Mutations in an antibody Fv directed at bacterial holo-[acyl-carrier-protein] synthase

A tyrosine on a helix, one turn from a lysine and two from a glutamate, marked the site on bacterial holo-[acyl-carrier-protein] synthase examined here. All structures and outcomes were computed predictions, and none came from an experiment.

Target sequence: MEIGVDCIPISRFKNIEKNKNLLKKIFTEKEMEYCLKRKPSKQHFAVRFAAKEAILKALYPLNIILPLNQIEILNQEKTGQPYVNIKNLPKKLNIKLSLSHAGNMAIAHALIYK

Starting Fv: VH: QVQLQESGPGLVKPSETLSLTCTVSGGLISSRNLYWGWIRQPPGKGLEWIGSIYQSGITLYNPSLKSRVTISVDTSKNQFSLKMNSMTAADTAVYYCARSISPTSSSFFGLLNRGFLYWGQGTLVTVSS VL: QSALTQPPSVSGAPGQRVAISCTGSSADLFIGADVHWYQQLPRTAPKLLIYGNNKRASGVPDRFSGSQSGTSASLVITGLQPEDEADYFCQSLDVVIAQNVFGTGTKVTVL

Backbone model:
């Protein structure tokens, strides 16, 4: 069982939607569609970045590092609950997320278990 | 008190494989949350990161060198090594081994990049055509 | 291919202020990653000066300071001394490909 937590200032993402090349390197098409539909978009991008970092911190003791755009953070349509898609994960692992933001901070917590 | 010393051949023929070893004293290579790197510098030119080996055996390599580079650790000898295949004249450089700064609380990307605190003296490797 | 560009050289008289820029070829280098600075005296290994954008390594005089904003970082030397004549390199991480990158290097000349 592995755990990761990370936080990031939302303000770092203030102008992210103007940088399309960076967006494609970090986020999947589905993530970009979700975030860009929402105004302002910056907190939605920030919390997904924090989630990817939290997941990577939890995977690190397992010797697993993945590109940021291979870690997809989505929300259940009806409940809004966050979930993770990773197609190139070398082990079968369950990943649970909790996401939050307050003020200028986005926070993500990841729990990884088999 | 931590000291690093590179060892290996100073002359390599084109197309051959370079093998270098970094011997660590005054500390353990198995110490938690440290990482170890190889960096090179062609004469009169800048520094180029070759790769780093992290806790638990994760290695990251410069993408331009990745196909011909291997970094490994021998904990019983307190050493880590660089193997670089298919050497050319462009690979002539001073090769340094180095250790990261001690860990602090950081983001994930801070775990991968804290800076290199201890460096070896460097060893010149000449590739003679 | 990520790059960190520095001016090839800067110069100043003793006591003056010099600044060295370090500019990323893309935003990949500065979103989520810190900048570090090294001093290299002739025929010696690099020495860590500044880590984590603005923290001085042990034994580094307070006339050395670092900062980072946007896609640029800066090393500032105030009260320039003859012993500061050296090469200076910045270093960071491209978070997209997990590549450590050194800057092109700057020679500081004390006049």
């Amino acid at each position: 069982m592995e755990i990761g937590v990370d936080c990031i200032p939302i303000s770092r993402f203030k102008n992210i939607e103007k940088n399309k090349n960076l967006l494609k390197k970090i986020f999947t098409e589905k993530e970009m569609e979700y975030c860009l539909k929402r105004k302002p978009s910056k907190q939605h991008f920030a919390v997904r970045f924090a989630a990817k970092e939290a997941i990577l911190k939890a995977l690190y003791p397992l010797n697993i590092i993945l590109p940021l755009n291979q870690i997809e953070i989505l929300n259940q349509e009806k409940t809004g609950q966050p979930y993770v898609n990773i197609k190139n994960l070398p082990k079968k692992l369950n990943i649970k997320l909790s996401l939050s933001h307050a003020g200028n901070m986005a926070i993500a917590h990841a729990l990884i278990y088999k | 008190q931590v000291q690093l010393q590179e060892s290996g051949p100073g002359l390599v023929k084109p197309s051959e494989t370079l093998s270098l070893t970094c011997t660590v004293s005054g500390g353990l290579i198995s110490s938690r949350n440290l990482y170890w790197g190889w960096i090179r510098q062609p004469p009169g030119k800048g520094l180029e990161w070759i790769g780093s080996i992290y806790q638990s055996g994760i290695t990251l390599y410069n993408p331009s060198l990745k196909s011909r580079v291997t970094i490994s650790v021998d904990t019983s000898k307190n050493q880590f090594s660089l193997k670089m295949n298919s050497m050319t004249a462009a690979d002539t450089a001073v090769y340094y081994c180095a250790r990261s700064i001690s860990p602090t609380s950081s983001s994930f990307f801070g775990l991968l990049n804290r800076g290199f605190l201890y460096w070896g003296q460097g060893t010149l490797v000449t590739v003679s055509s | 291919q990520s790059a960190l560009t520095q001016p090839p050289s800067v110069s100043g008289a003793p006591g003056q202020r010099v600044a060295i820029s370090c500019t990323g070829s893309s935003a990949d280098l500065f979103i989520g990653a810190d900048v570090h600075w090294y001093q290299q005296l002739p025929r010696t290994a690099p020495k860590l000066l500044i880590y984590g954008n603005n923290k001085r390594a042990s034994g580094v005089p307070d006339r050395f300071s670092g900062s980072q904003s946007g896609t640029s970082a800066s090393l500032v030397i105030t009260g320039l001394q003859p012993e500061d004549e050296a090469d200076y390199f910045c270093q960071s991480l491209d978070v997209v490909i997990a590549q450590n990158v050194f800057g092109t290097g700057t020679k500081v000349t004390v006049l």

The prefixes H: and L: denote the antibody's heavy and light chains, each numbered sequentially, and unprefixed residues belong to the target. Initially, CDR-H3 lay along the helix bearing Glu53, Lys57 and Tyr60, and CDR-H2 reached the loop residues Asn63 and Ile65. The light chain met Phe13, Leu22 and Lys25. Each variant was compared with the parent sequence, meaning the best design up to that point.

1. With H:S56T, L:V95I and L:V96I, predicted affinity was higher. In CDR-L3, L:Val95 had only grazed Leu68, whereas the longer isoleucine packed against Phe49, plausibly burying more nonpolar surface. L:Ile96 kept the packing on Lys25. In CDR-H2, H:Thr56 retained the backbone hydrogen bond to Asn63 and added another bond to that residue. The individual contributions were not separated, and all three mutations were carried forward.

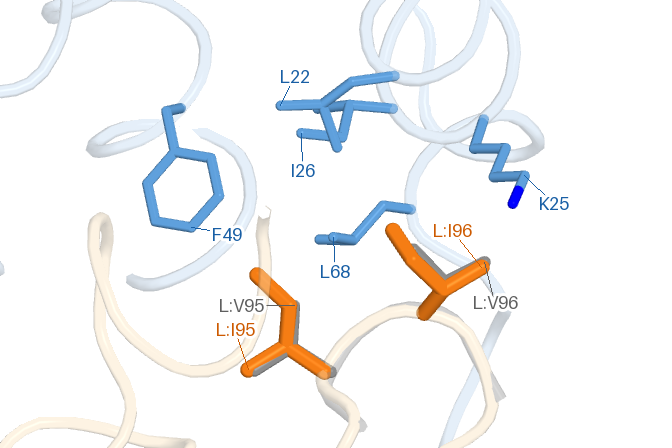
L:V96I and L:V95I are shown with Leu22, Lys25, Ile26, Phe49 and Leu68, with old side chains gray, new ones orange and target residues blue. In every panel, a dashed line is a polar contact in that particular model; only those that persist from model to model count as bonds in the text.

2. The variant carrying H:R32S, H:I58L and L:L93Y was predicted to bind more weakly. Leucine at H:58 in CDR-H2 preserved the packing on Tyr60 and Ile65 but no longer reached Asn63. Neither H:32 nor L:93 touched the target steadily before or after mutation, so the contacts offered little explanation.

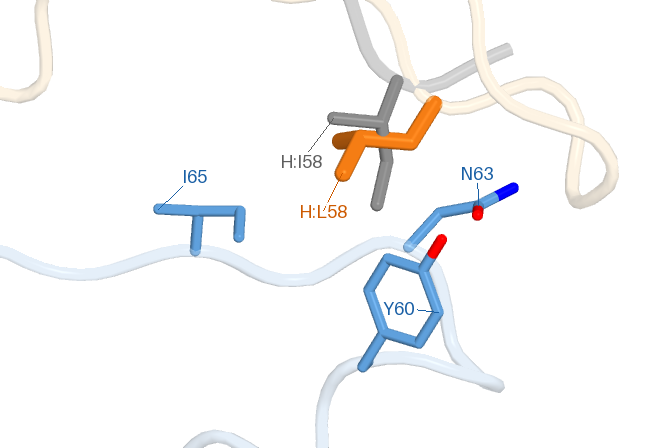
H:I58L is shown beside Tyr60, Asn63 and Ile65.

3. H:S106R, L:I31V and L:I96V together lowered predicted affinity. L:Ile31 in CDR-L1 had packed on Phe13 and Phe49 and formed a backbone hydrogen bond to Arg12, but valine contacted only Leu22. The shorter side chain probably filled this aromatic patch less well. H:Arg106 kept the backbone bond to Lys57, and L:Val96 still lay against Lys25.

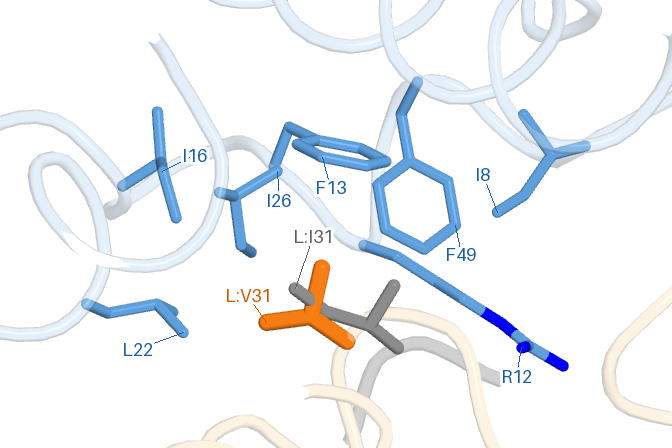
L:I31V is shown among Ile8, Arg12, Phe13, Ile16, Leu22, Ile26 and Phe49.

4. The combination of H:L60V, L:A27V and L:F30G was predicted to bind worse. Both CDR-L1 positions had packed on Leu22. Afterwards L:Val27 had no stable contact and L:Gly30 merely brushed Arg12, so uncovering Leu22 may have been costly. H:60 remained at the fringe of Ile65.

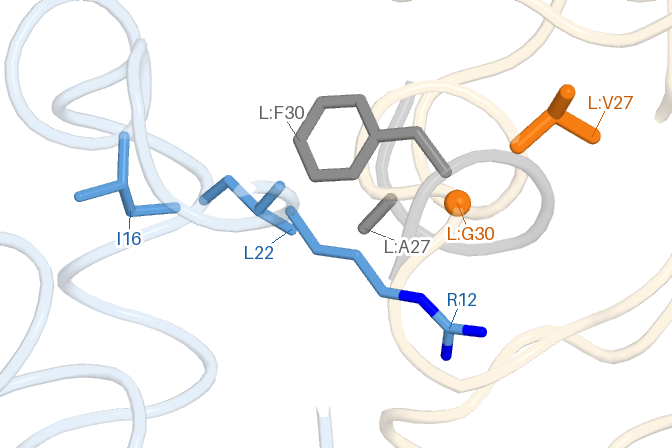
L:F30G and L:A27V are shown near Arg12, Ile16 and Leu22.

5. Predicted affinity was lower with L:S26H, L:F30T and L:I96M. L:His26 gained packing on Asn19, and L:Met96 reached Ile26 as well as Lys25. Threonine at L:30, however, only skimmed Arg12 and Leu22. As in variant 4, weaker packing on Leu22 was a possible cause, though it was not isolated.

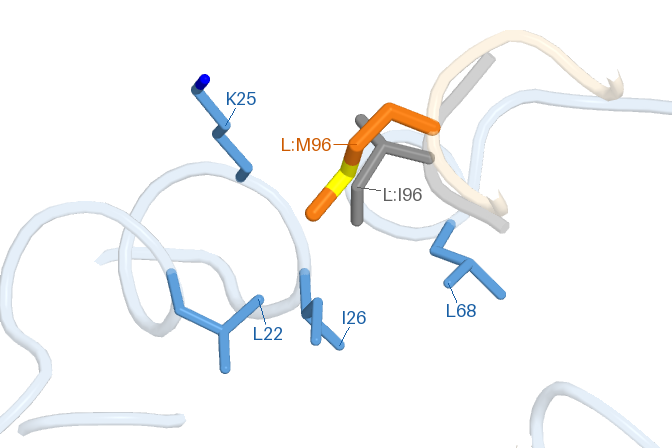
L:I96M is shown with Leu22, Lys25, Ile26 and Leu68.

6. The variant with H:I58T, H:F108Y and L:I95N was predicted to bind far more weakly. H:Phe108 in CDR-H3 had packed on Glu53, Leu56, Lys57, Tyr60 and Ile65, while its backbone bonded to Glu53. Tyrosine kept only the Leu56 and Lys57 contacts, perhaps because its hydroxyl fitted poorly in this enclosed space. L:Asn95 lost Phe49, and H:Thr58 lost Tyr60 while bonding to the Asn63 backbone. The H:Phe109 bond to Glu53 and the L:Ile31 contact with Phe13 also disappeared. Added polarity at three hydrophobic positions was a likely explanation.

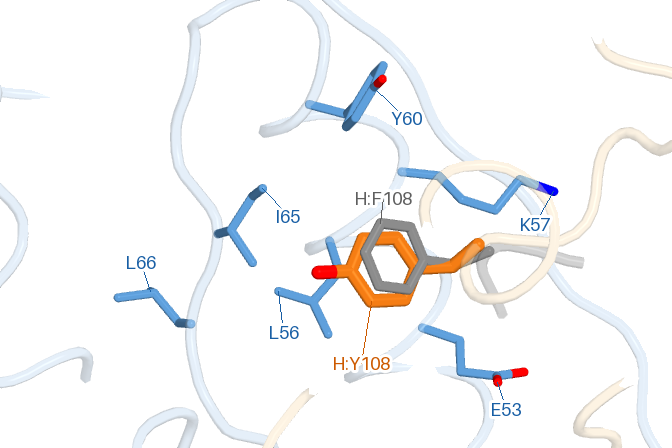
H:F108Y is shown among Glu53, Leu56, Lys57, Tyr60, Ile65 and Leu66.

7. Introducing H:I58L, L:D28Q and L:A98Y gave a variant predicted to bind more tightly. L:Ala98 in CDR-L3 had made no steady contact, whereas tyrosine packed on Ile65 and Leu66 and hydrogen-bonded to the Leu66 backbone. A ring with a polar tip suited a loop offering both aliphatic side chains and free backbone groups, making it the likeliest source of the gain. H:Leu58 behaved as in variant 2. L:Asp28, initially paired with Lys25, had already lost that salt bridge, and glutamine made no lasting contact either. This variant became the parent sequence.

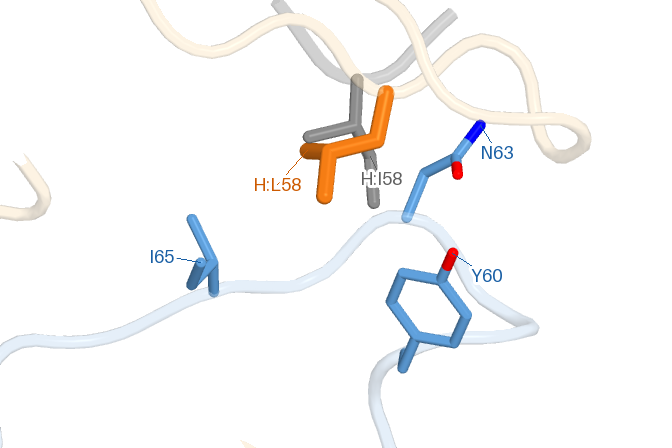
H:I58L is shown with Tyr60, Asn63 and Ile65.

8. H:G57S, H:S106Y and L:Y98V resulted in lower predicted affinity. L:Val98 still touched Ile65 but lost both the packing and the hydrogen bond at Leu66, presumably for lack of length and a hydroxyl. In CDR-H2, H:Ser57 bonded to Asn63 and both H:Tyr54 and H:Gln55 engaged Tyr60, while H:Thr56 lost its hold on both target residues. H:Tyr106 preserved the backbone bond to Lys57.

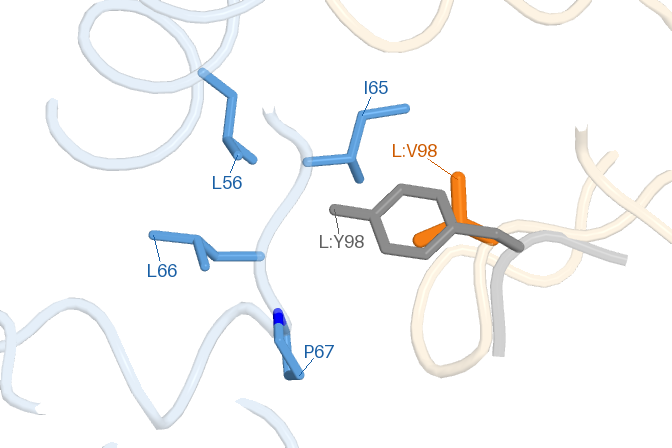
L:Y98V is shown beside Leu56, Ile65, Leu66 and Pro67.

9. Predicted affinity was much lower for H:Y54H, H:L111I and L:Y98E. Glutamate at L:98 also gave up Leu66 and placed a charge beside the nonpolar Ile65, which was probably unfavorable. In CDR-H3, H:Ile111 kept Tyr60 but lost Lys57, and the H:Phe108 backbone bond to Glu53 was broken. New packing and a hydrogen bond between H:His54 and Tyr60 did not make up the difference.

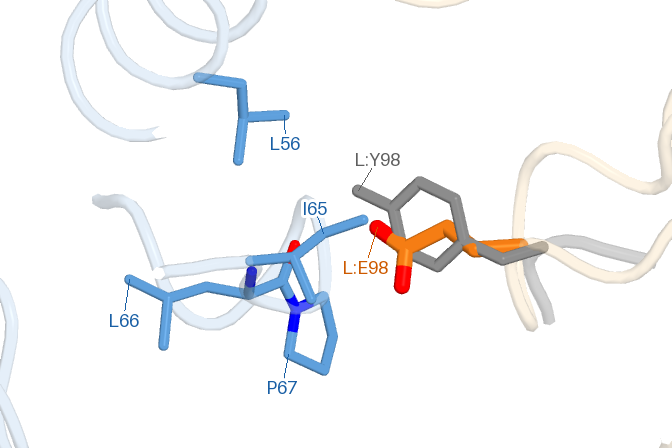
L:Y98E is shown beside Leu56, Ile65, Leu66 and Pro67.

10. A variant combining H:T56L, H:S107H and L:I96E was predicted to bind worse. L:Glu96 formed a salt bridge with Lys25, but such pairs often yield little when exposed to water. H:Leu56 lost the Tyr60 packing and, having no hydroxyl, bonded to Asn63 only through its backbone. H:His107, like the serine before it, made only marginal contact. The H:Phe109 bond to Glu53 and the L:Ile95 packing on Leu68 were also lost.

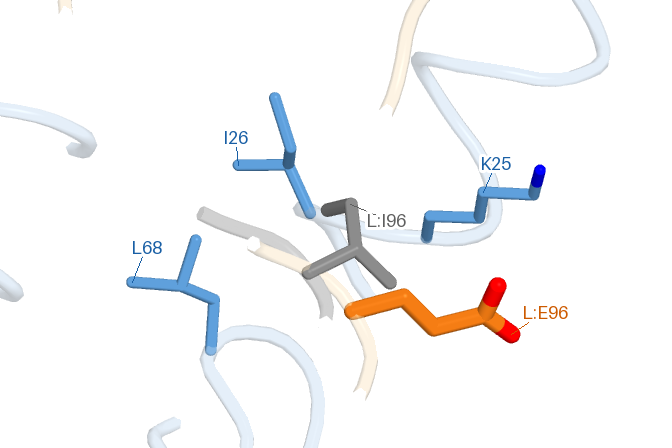
L:I96E is shown with Lys25, Ile26 and Leu68.

11. H:L58I, H:F109W and L:F30W left predicted affinity about the same. H:Ile58 regained Asn63. L:Trp30 extended the phenylalanine's packing on Ile16 to Phe13 and Leu22 and bonded to the Arg12 backbone. H:Trp109 in CDR-H3 still contacted Glu53 and Leu68 but left Phe49, while H:Phe108 lost Glu53 and H:Thr56 lost its bond to Asn63. Gains and losses may have cancelled, and the parent sequence was retained.

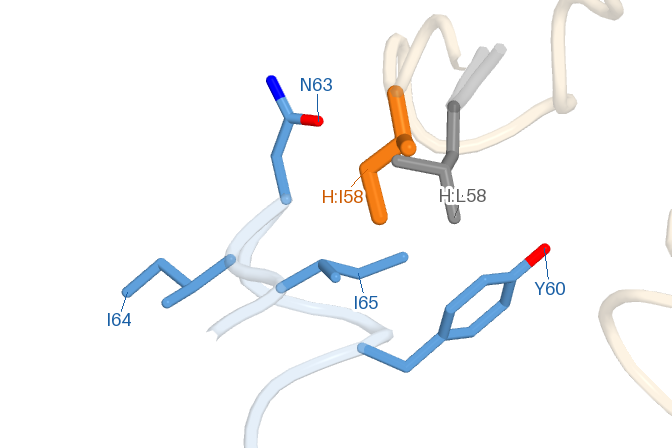
H:L58I is shown near Tyr60, Asn63, Ile64 and Ile65.

12. With H:L111I, H:L112F and L:I96L, the Fv was predicted to bind more weakly. H:Phe112 packed on Tyr60 and Ile65, which leucine had only brushed, and L:Leu96 stayed on Lys25. However, H:Ile111 again lost Lys57, H:Phe108 left Tyr60, and both H:Phe108 and H:Phe109 lost their backbone bonds to Glu53. Branching at H:111 or bulk at H:112 may have shifted CDR-H3.

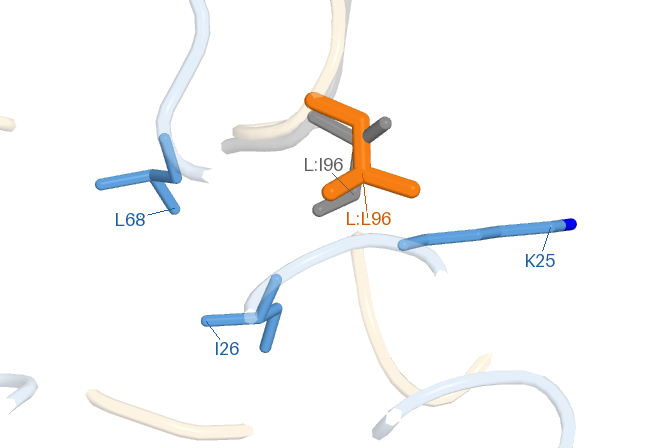
L:I96L is shown with Lys25, Ile26 and Leu68.

13. H:T56L, L:I96Y and L:Y98V together gave a far lower predicted affinity. H:Leu56 exchanged Tyr60 and the Asn63 hydrogen bond for packing on Pro61, and L:Val98 again fell short of Leu66. L:Tyr96 reached nothing beyond Lys25. Losing hydrogen bonds to the target loop from both chains could account for the size of the drop.

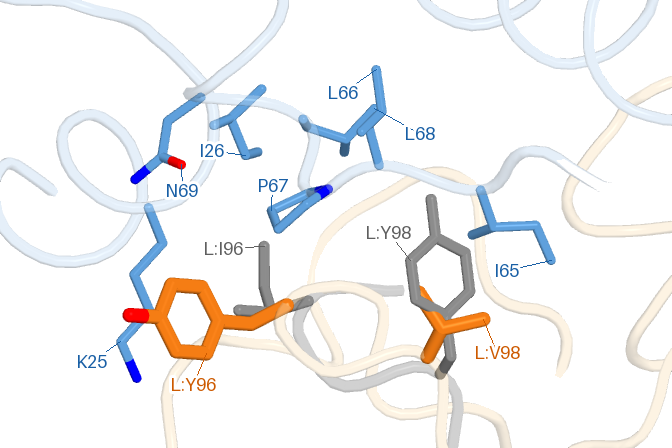
L:I96Y and L:Y98V are shown with Lys25, Ile26 and the stretch from Ile65 to Asn69.

14. Predicted affinity was essentially unchanged by H:Y54N, H:F109L and L:S26E. H:Leu109 kept the packing on Phe49 and Glu53 but lost Leu68 and the backbone bond, suggesting that a ring was not essential there. L:Glu26 bonded to Asn19, and H:Asn54 stayed peripheral to Tyr60. Elsewhere, H:Tyr35 bonded to Tyr60 and L:Phe30 reached Phe49, while L:Ile31 lost both target phenylalanines. The mutations were not kept.

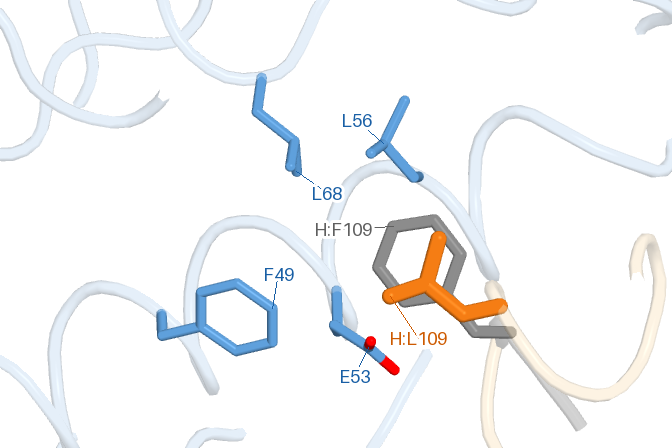
H:F109L is shown among Phe49, Glu53, Leu56 and Leu68.

15. The variant bearing H:S107K, H:L111Y and L:F30N was predicted to bind about as well as the parent sequence. H:Lys107 reached a target strand, forming a salt bridge with Asp6 and a hydrogen bond to the Cys7 backbone. H:Tyr111 preserved the packing on Lys57 and Tyr60. Possibly offsetting the new bonds, L:Asn30 lost Ile16 and H:Phe109 lost its backbone bond to Glu53. The parent sequence stood.

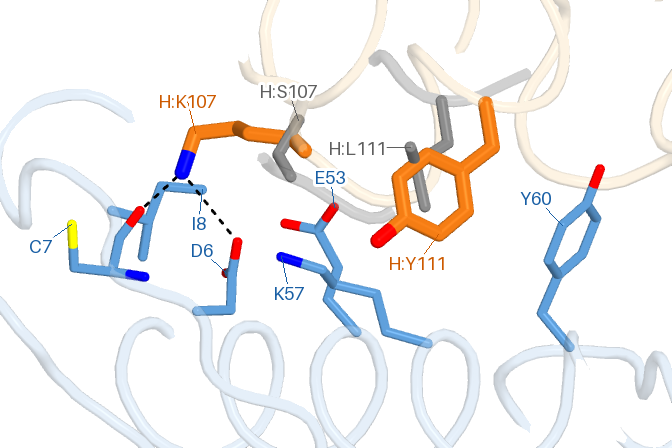
H:S107K and H:L111Y are shown with Asp6, Cys7, Ile8, Glu53, Lys57 and Tyr60.

Variant 7 was the best design overall. It carried H:S56T, H:I58L, L:D28Q, L:V95I, L:V96I and L:A98Y, had a confidently modelled interface, and was predicted to bind far more tightly than the starting Fv.

Final Fv: VH: QVQLQESGPGLVKPSETLSLTCTVSGGLISSRNLYWGWIRQPPGKGLEWIGSIYQTGLTLYNPSLKSRVTISVDTSKNQFSLKMNSMTAADTAVYYCARSISPTSSSFFGLLNRGFLYWGQGTLVTVSS VL: QSALTQPPSVSGAPGQRVAISCTGSSAQLFIGADVHWYQQLPRTAPKLLIYGNNKRASGVPDRFSGSQSGTSASLVITGLQPEDEADYFCQSLDIIIYQNVFGTGTKVTVL

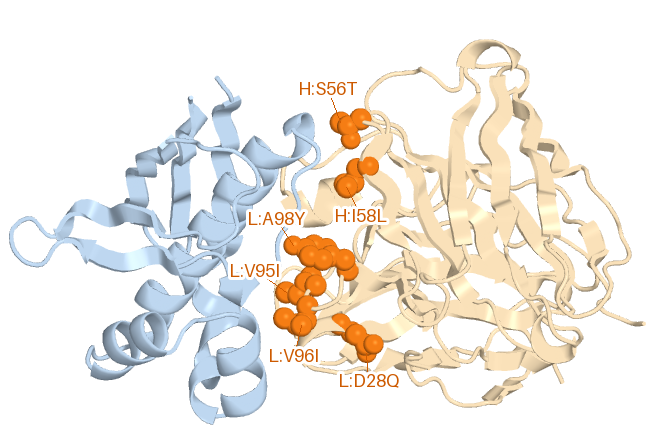
The final complex is shown with the target in pale blue, the binder in pale orange and side chains differing from the start as orange spheres.

For this target, the predictions favored a largely hydrophobic interface held by a few hydrogen bonds. At its center were phenylalanine at H:108, a large nonpolar residue at H:109 and a side chain at H:111 able to cover both Lys57 and Tyr60, with the CDR-H3 backbone bonding to Glu53 and Lys57. The loop from Asn63 to Leu66 was best served by threonine at H:56, leucine or isoleucine at H:58 and tyrosine at L:98. Isoleucines at L:31, L:95 and L:96 covered Phe13, Phe49, Leu68 and the aliphatic stem of Lys25, and an aromatic residue at L:30 added packing nearby.

Because mutations always came in groups, each preference remained an inference. The predictions disfavored variants that put polar groups at H:58, H:108 and L:95 together, shortened L:31, placed isoleucine at H:111, or removed the hydroxyl-bearing side chains at H:56 or L:98. Variants that gained salt bridges to Lys25 or Asp6 while losing packing elsewhere showed no predicted benefit.